Engineer: The target is a tail assembly chaperone, with this sequence: MEIELNINGEIKKFTRTKPLSLADTLLALELQLKQQKRAEKESETAKDLKDNLSDICEFLSKFFDNQFSLKEAYEGLDPKSIATVNRFVEQALGGEDENL

The starting binder is a nanobody: EVQLVESGGGVVQPGGSLRLSCAASGFTLSRAVMYWYRQAAGIERELIASIFKGGITIYVDSVKGRFTISRDNSENTMYLQMNSLRAEDTGLYYCAALLSPTEDDGGLLPRLYWGQGTLVTVSS

Predicted complex (target, then binder):
């Protein structure tokens, strides 16, 4: 599994080499529960958007063994790559992803 | 257009059973995290059961052991089997889906999409 970040104006590629484990499943469940709870509010504030992005970036950093920080993920991740992070979450939950 | 349609609600005696259905359209149910919520009169909606893409299920303590969430991907339908029903289970039952907003709103926040609800009444 790979992700690209723009760090200090340069595109860097990071690779996860270890197999999926229950620790990854717990990371993904925690993210999904936070997202579900936030979605119950029926209001979308700027803080809600920032918190969701921060939670996604924290998952991503931990999923890649802290090869990059939460801040580096937040500042360097292409917004279109959020769909890729969502696929990582699904794989950690033991889901079938026909696109990977 | 995303749609969720609940069915199977009704009147049942305490100790009875009921099976709710949630038919999904406009998305593939197996690619979403799906939920059951319930709402008793005068109370906010309560999450009671979740099913994740990989089949992991989570229940609140009040329904654990009595309710079973499941899905049939060939029918694009989720179910809630409710056993050993109690008066406290009376309420309006909603299915919900947490979906990426990238297709609907171009946004960065997952949203909950709701059905209209099906009424369950547990009375003697």
């Amino acid at each position: 599994m790979e992700i690209e970040l723009n760090i200090n104006g340069e595109i860097k590629k990071f690779t996860r080499t270890k197999p999926l484990s229950l620790a990854d499943t717990l990371l993904a469940l925690e993210l999904q529960l936070k997202q579900q709870k936030r979605a119950e509010k029926e209001s979308e504030t700027a803080k809600d958007l920032k918190d969701n992005l921060s939670d996604i970036c924290e998952f991503l950093s931990k999923f890649f063994d802290n090869q990059f920080s939460l801040k580096e993920a937040y500042e360097g991740l292409d917004p279109k790559s959020i769909a890729t992070v969502n696929r990582f979450v699904e794989q950690a939950l033991g889901g079938e992803d026909e696109n990977l | 257009e995303v749609q969720l349609v609940e069915s199977g609600g009704g009147v049942v005696q305490p100790g009875g059973s009921l099976r709710l259905s949630c038919a999904a359209s406009g998305f593939t149910l197996s690619r979403a995290v799906m939920y059951w919520y319930r709402q008793a009169a005068g109370i906010e909606r309560e999450l009671i059961a979740s099913i994740f893409k990989g089949g992991i299920t989570i229940y609140v303590d009040s329904v654990k052991g009595r309710f079973t969430i499941s899905r049939d991907n060939s029918e694009n339908t989720m179910y809630l089997q409710m056993n050993s029903l109690r008066a406290e289970d009376t309420g309006l039952y909603y299915c919900a889906a947490l979906l990426s907003p990238t297709e609907d709103d171009g946004g960065l926040l997952p949203r909950l999409y709701w059905g209209q609800g099906t009424l369950v009444t547990v009375s003697s």

Where do they meet?

Analyst: The site is mostly helical. Binder Phe52 lies against target Leu29, Gln32 and Leu93, while binder Tyr35 and Tyr37 meet target Gln36. The nanobody's CDR3 loop covers target residues including Gln35, Ala39, Glu44 and Leu49. Numbering is sequential along each chain, with no antibody scheme. All structures and binding effects here are computed estimates that still need experimental confirmation.

Engineer: Would mutating binder leucine 109 to glutamate strengthen the grip on the target?

Analyst: No, the predicted grip is far weaker. Leu109, in CDR3, rests against target Glu44, Leu49 and Asn52, whereas the variant has no reliable binding pose. Glutamate probably sacrifices hydrophobic packing while bringing a negative charge near the target's Glu44 and Asp48.

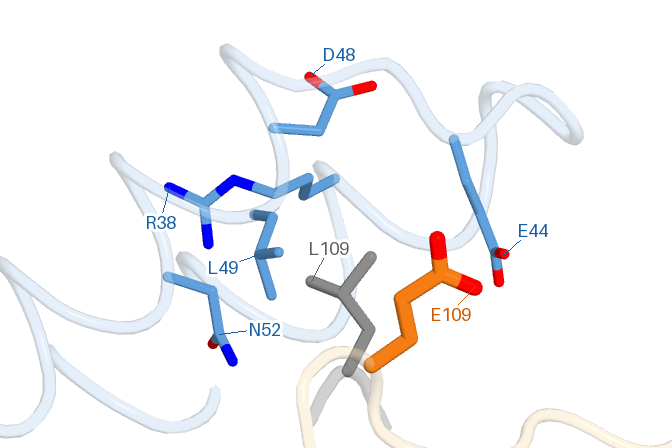
Leucine 109 (gray) to glutamate (orange), overlaid on the starting pose, with target Arg38, Glu44, Asp48, Leu49 and Asn52 in blue. In every panel, a dashed line is a polar contact in that particular model; the text goes by what most predictions agree on, which may be fewer bonds.

Engineer: Binding-wise, would I be glad or sorry to order phenylalanine 52 to aspartate?

Analyst: Probably sorry, as predicted binding gets much worse. This CDR2 ring covers target Leu29, Gln32 and Leu93, and with aspartate the binder cannot be placed with confidence. A short, charged side chain is likely a poor partner for those leucines.

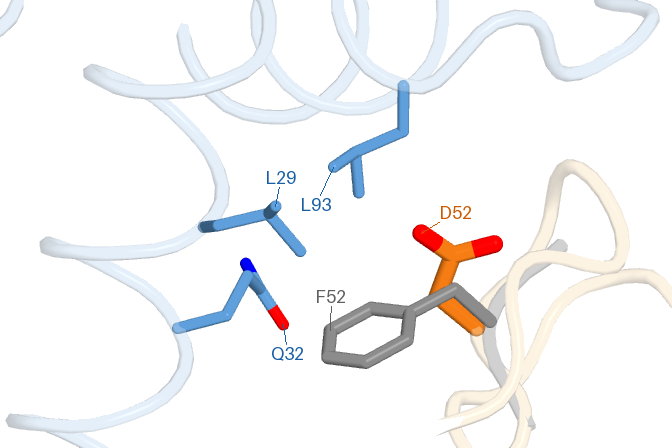
Phenylalanine 52 to aspartate, overlaid on the starting pose, with target Leu29, Gln32 and Leu93.

Engineer: Characterise the binding outcome of isoleucine 58 to phenylalanine.

Analyst: Essentially unchanged, in the prediction. Ile58 in CDR2 only grazes target Leu29, and phenylalanine finds no lasting contact, so the position seems peripheral. The starting design remains the parent, the best so far and the basis for each new mutation.

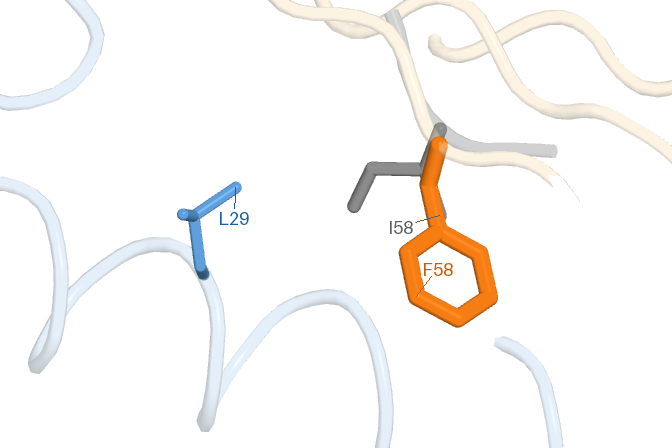
Isoleucine 58 to phenylalanine, with target Leu29.

Engineer: How's binding affected by leucine 109 to asparagine?

Analyst: Negatively, by the prediction. Leucine's packing against target Glu44, Leu49 and Asn52 gives way to an uncertain pose. Asparagine is neutral and similar in size, so repulsion alone cannot explain both results here. The shared problem is probably the loss of hydrophobic surface.

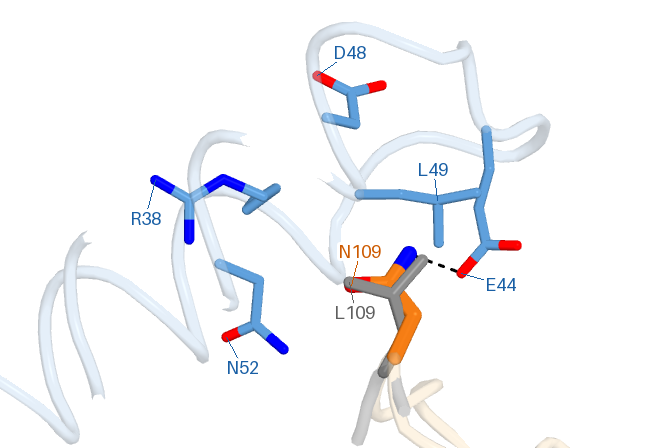
Leucine 109 to asparagine, with target Arg38, Glu44, Asp48, Leu49 and Asn52.

Engineer: Does valine 33 to alanine strengthen the binder's hold?

Analyst: Yes, it strengthens predicted binding, and this variant becomes the parent. Either residue at this CDR1 position just brushes target Gln32. Elsewhere, binder Leu109 gains packing against target Asp48, while binder Leu108 loses target Ile82. The smaller side chain may let the loops settle differently, though its own contacts don't explain the gain.

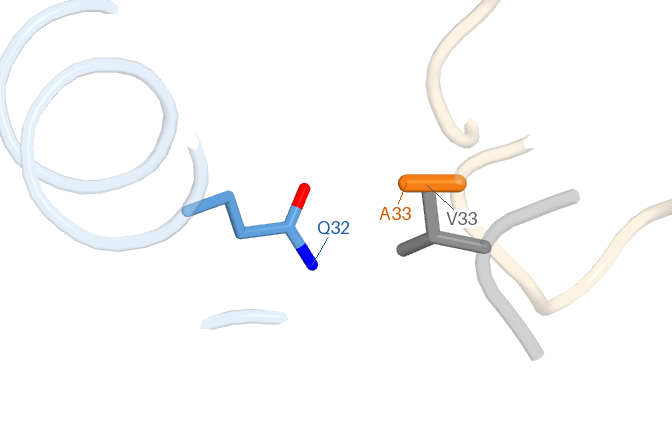
Valine 33 to alanine, with target Gln32.

Engineer: Would lysine 53 to serine tighten the grip?

Analyst: Yes, the modelled grip is stronger, so serine is carried forward with Ala33. In the parent, this CDR2 lysine lies against target Glu90, Leu93 and Gly95. Serine only skims them, and binder Arg31 now contacts Glu90. Removing a long, positive side chain may make room for the arginine to engage that acid.

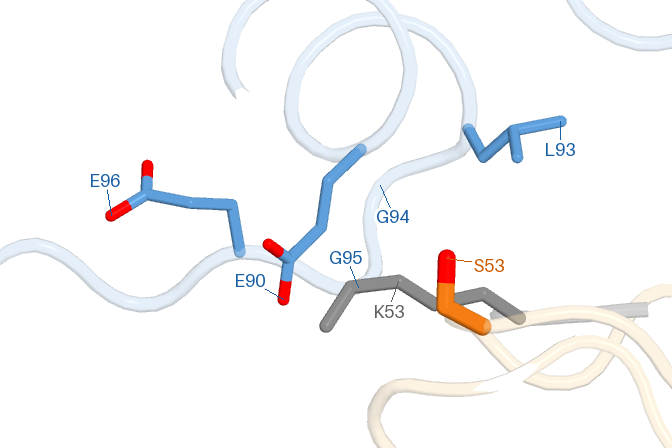
Lysine 53 to serine, with target Glu90, Leu93, Gly94, Gly95 and Glu96.

Engineer: Is glycine 54 to alanine an order I'd welcome or regret?

Analyst: Likely regret, because computed binding is far worse. Gly54 in CDR2 lightly touches target Leu93, Gly94 and Gly95. Alanine presses against Leu93 and binder Ser100 gains packing with target Asn86, but binder Arg31 loses target Glu90. The loop may need glycine's small size or backbone freedom, so the added packing could come at the expense of fit.

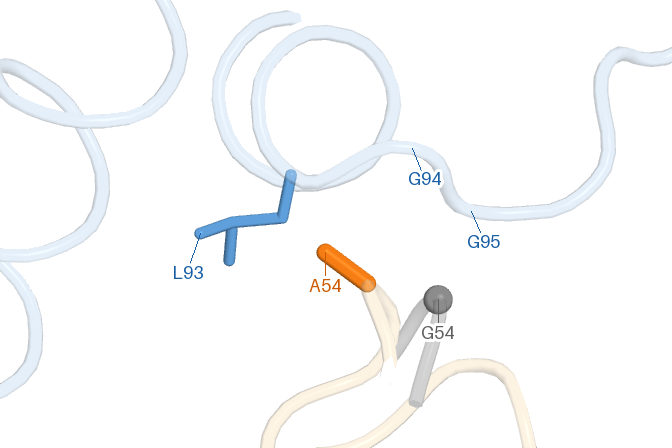
Glycine 54 to alanine, with target Leu93, Gly94 and Gly95.

Engineer: Characterise the outcome of isoleucine 56 to valine.

Analyst: Severely impaired binding is predicted. In the parent, Ile56 of CDR2 makes only glancing contact with target Thr25, Leu29 and Leu93, yet the valine variant has no dependable pose. Isoleucine's extra carbon may help cover that hydrophobic patch, but such light contacts don't account for so large a loss.

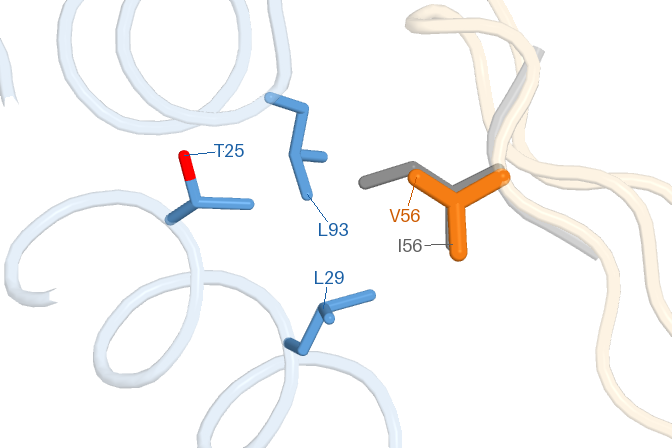
Isoleucine 56 to valine, overlaid on the parent's pose, with target Thr25, Leu29 and Leu93.

Engineer: How's binding affected by arginine 31 to serine?

Analyst: Very negatively, according to the prediction. Arg31 in CDR1 forms a salt bridge with target Glu90 and packs against it. With serine, the binder's placement becomes uncertain, plausibly because serine has neither the reach nor the charge for that pairing.

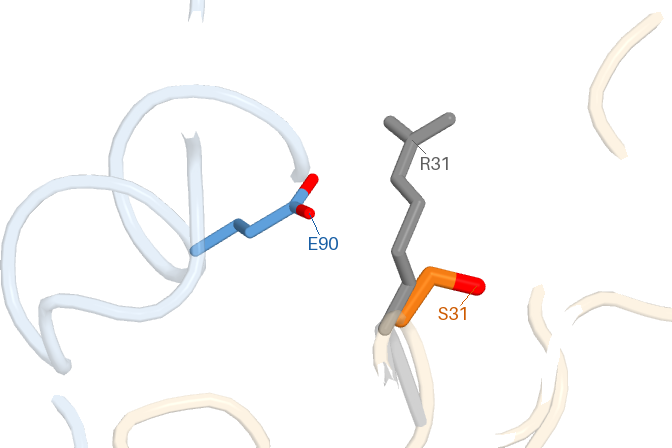
Arginine 31 to serine, overlaid on the parent's pose, with target Glu90.

Engineer: Does serine 100 to glutamine strengthen the hold on the target?

Analyst: Yes, binding is expected to strengthen, and Gln100 joins Ala33 and Ser53 in the parent. Serine at this CDR3 position hardly reaches target Asn86. Glutamine lies against it and hydrogen-bonds to target Gln35, apparently spanning a polar gap too wide for serine. Binder Arg31 also gains a salt bridge to target Glu98, and binder Phe52 gains packing against target Leu93.

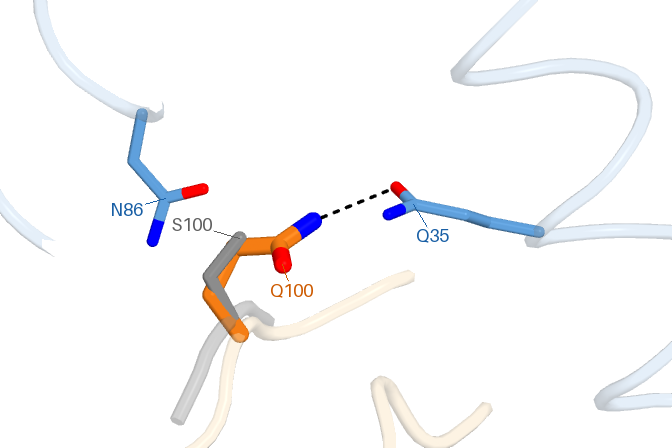
Serine 100 to glutamine, with target Gln35 and Asn86.

Engineer: Would leucine 108 to valine strengthen the grip?

Analyst: No, predicted binding stays roughly where it is, and the parent stands. Both side chains at this CDR3 position meet target Leu49, so a smaller hydrophobic residue seems sufficient. Binder Phe52 loses its packing with target Leu93, without an evident cost.

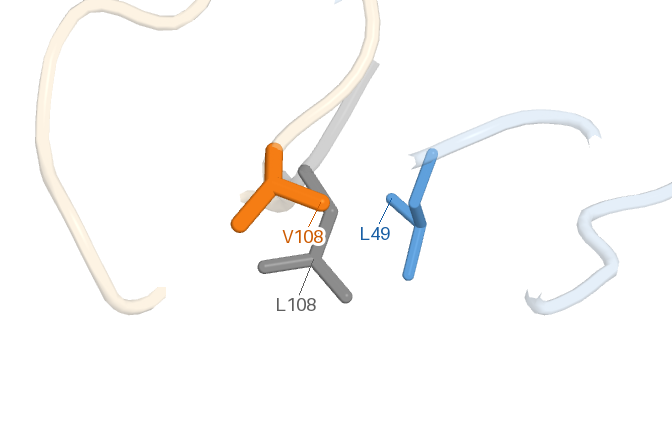
Leucine 108 to valine, with target Leu49.

Engineer: Would I be pleased or sorry to order leucine 98 to tryptophan?

Analyst: Sorry, most likely, since modelled binding falls sharply. Leu98 in CDR3 sits against target Gln35 and Gln36, and the tryptophan variant yields no trustworthy pose. Its double ring is probably too bulky for the space beside that helix.

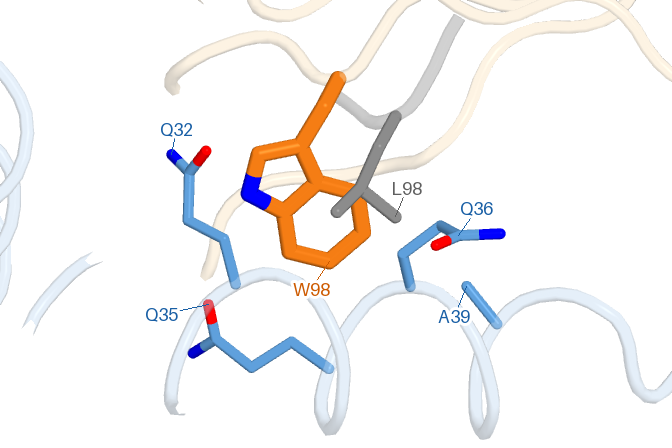
Leucine 98 to tryptophan, with target Gln32, Gln35, Gln36 and Ala39.

Engineer: Characterise the binding outcome of glycine 107 to serine.

Analyst: Predicted binding is about the same, so the parent keeps glycine. This CDR3 position goes from no consistent contact to a hydrogen bond with target Glu44. Binder Trp114 adds one to target Glu42, while binder Phe52 loses packing with target Leu93. The new bonds may do little more than replace bonds to water.

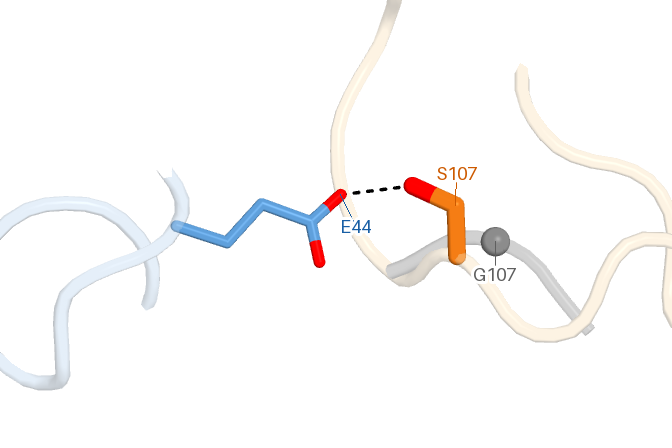
Glycine 107 to serine, with target Glu44.

Engineer: How's binding affected by proline 110 to histidine?

Analyst: Negatively, as modelled. Both residues contact target Gln35, but other parts of CDR3 change partners. Binder Gln100 trades its hydrogen bond to Gln35 and its packing against target Asn86 for a hydrogen bond to Asn86, and binder Leu109 loses target Asp48. Proline's rigidity may keep the loop in its preferred shape.

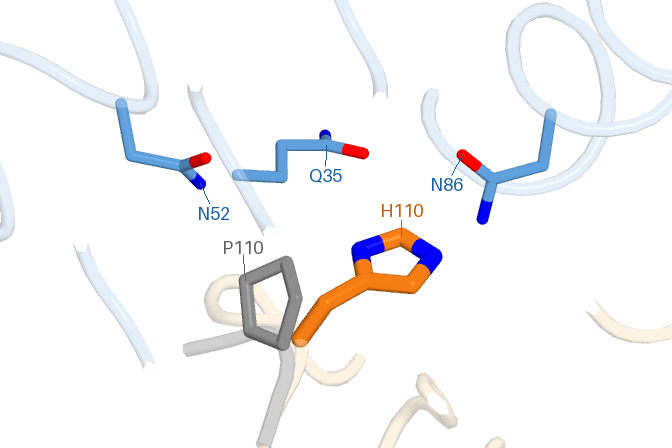
Proline 110 to histidine, with target Gln35, Asn52 and Asn86.

Engineer: Does leucine 98 to phenylalanine strengthen the hold?

Analyst: No, predicted binding gets far weaker. The ring keeps target Gln35 and Gln36 and adds Ala39, while binder Phe52 and Ile56 gain target Leu33 and Leu29, respectively. However, binder Arg31 loses its salt bridge to target Glu98, binder Gln100 its hydrogen bond to Gln35, and binder Leu109 its packing with target Asp48. The ring may wedge the binder into a poorer position.

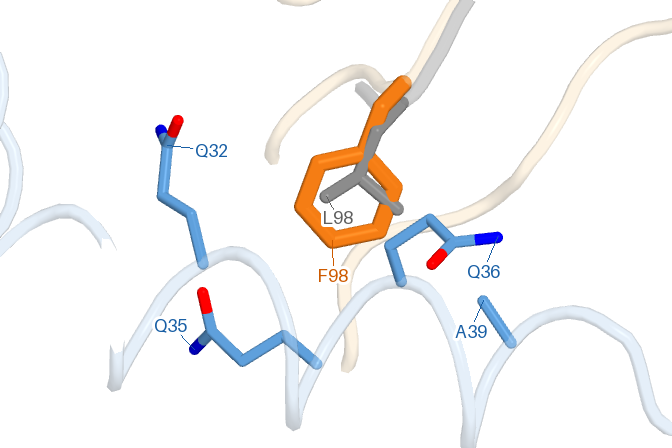
Leucine 98 to phenylalanine, with target Gln32, Gln35, Gln36 and Ala39.

Engineer: Would leucine 98 to methionine strengthen the grip?

Analyst: No, computed binding stays about level, and leucine is retained. Methionine keeps target Gln35 and Gln36 and adds Gln32, and binder Ile56 gains target Leu29. Against that, binder Arg31 loses its bridge to target Glu98, and binder Phe52 loses target Leu93. A flexible hydrophobic chain seems to fit where the rings do not.

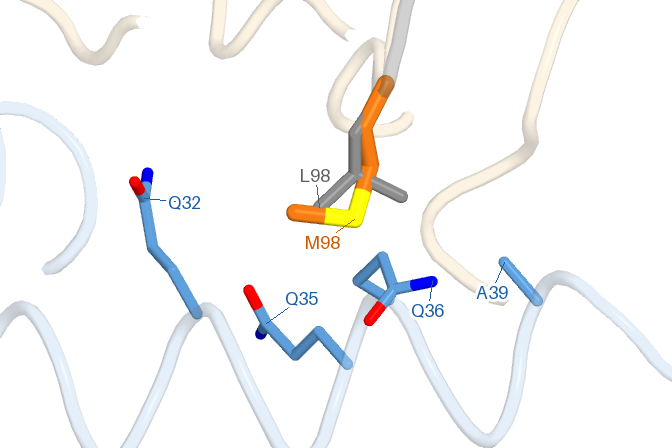
Leucine 98 to methionine, with target Gln32, Gln35, Gln36 and Ala39.

Engineer: Binding-wise, how would I feel about ordering leucine 98 to histidine?

Analyst: You'd probably regret it, as predicted binding is much worse. Histidine keeps target Gln35 but loses Gln36. Binder Phe52 swaps target Leu93 for Leu33, and binder Ile56 and Ile58 gain target Leu29 and Leu33, respectively. As with phenylalanine, binder Gln100 loses its bond to Gln35 and binder Leu109 loses target Asp48. Methionine preserves both, which suggests that a rigid ring here disturbs important CDR3 contacts.

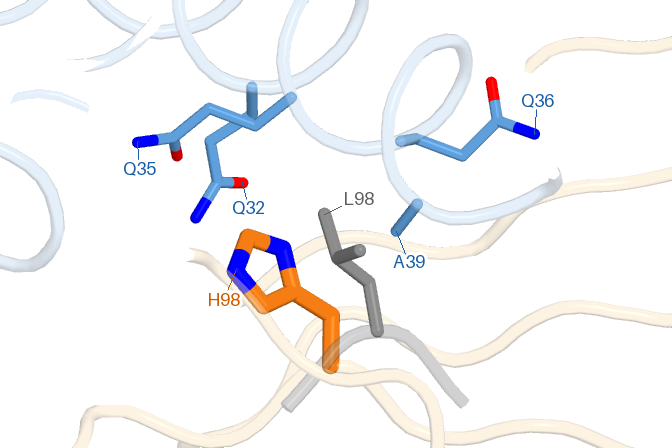
Leucine 98 to histidine, with target Gln32, Gln35, Gln36 and Ala39.

Engineer: Which design ranks highest across the rounds?

Analyst: The one combining valine 33 to alanine, lysine 53 to serine and serine 100 to glutamine. Its interface is modelled with confidence, and its predicted binding is far better than the starting design's. Its sequence is: EVQLVESGGGVVQPGGSLRLSCAASGFTLSRAAMYWYRQAAGIERELIASIFSGGITIYVDSVKGRFTISRDNSENTMYLQMNSLRAEDTGLYYCAALLQPTEDDGGLLPRLYWGQGTLVTVSS

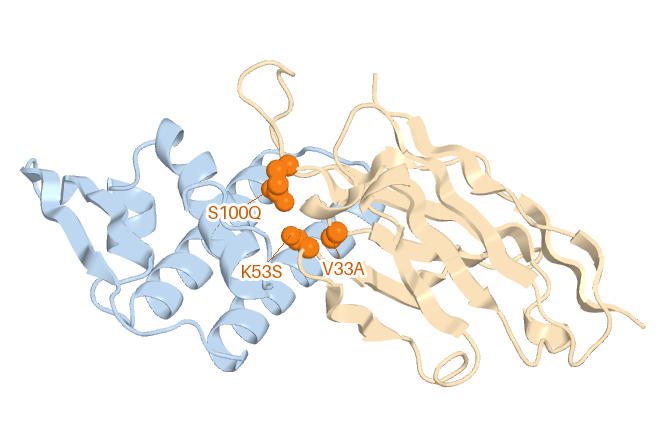
The whole final complex, with the target pale blue, the binder pale orange and the mutated side chains as orange spheres.

Engineer: What does this target want from a binder?

Analyst: The predictions favor hydrophobic cover on two patches: binder Phe52 and Ile56 around target Leu29 and Leu93, and binder Leu109 around target Leu49, with leucine or valine beside it at 108. Against target Gln35 and Gln36, binder position 98 suits leucine or methionine.

They also favor long polar side chains, with binder Arg31 reaching target Glu90 and Glu98, and binder Gln100 reaching target Gln35 and Asn86. Small residues at binder positions 33, 53 and 54, and proline at 110, appear to support that arrangement. Binder Tyr35, Tyr37 and Leu112 contact the target's Gln36 to Glu40 stretch, though no round tests them.

In the binder, the predictions argue against rings at 98, polar replacements at 109, aspartate at 52, shortening Arg31 or Ile56, and enlarging Gly54. Extra contacts alone are a poor guide, because several variants gain them while losing others and are predicted to bind much worse.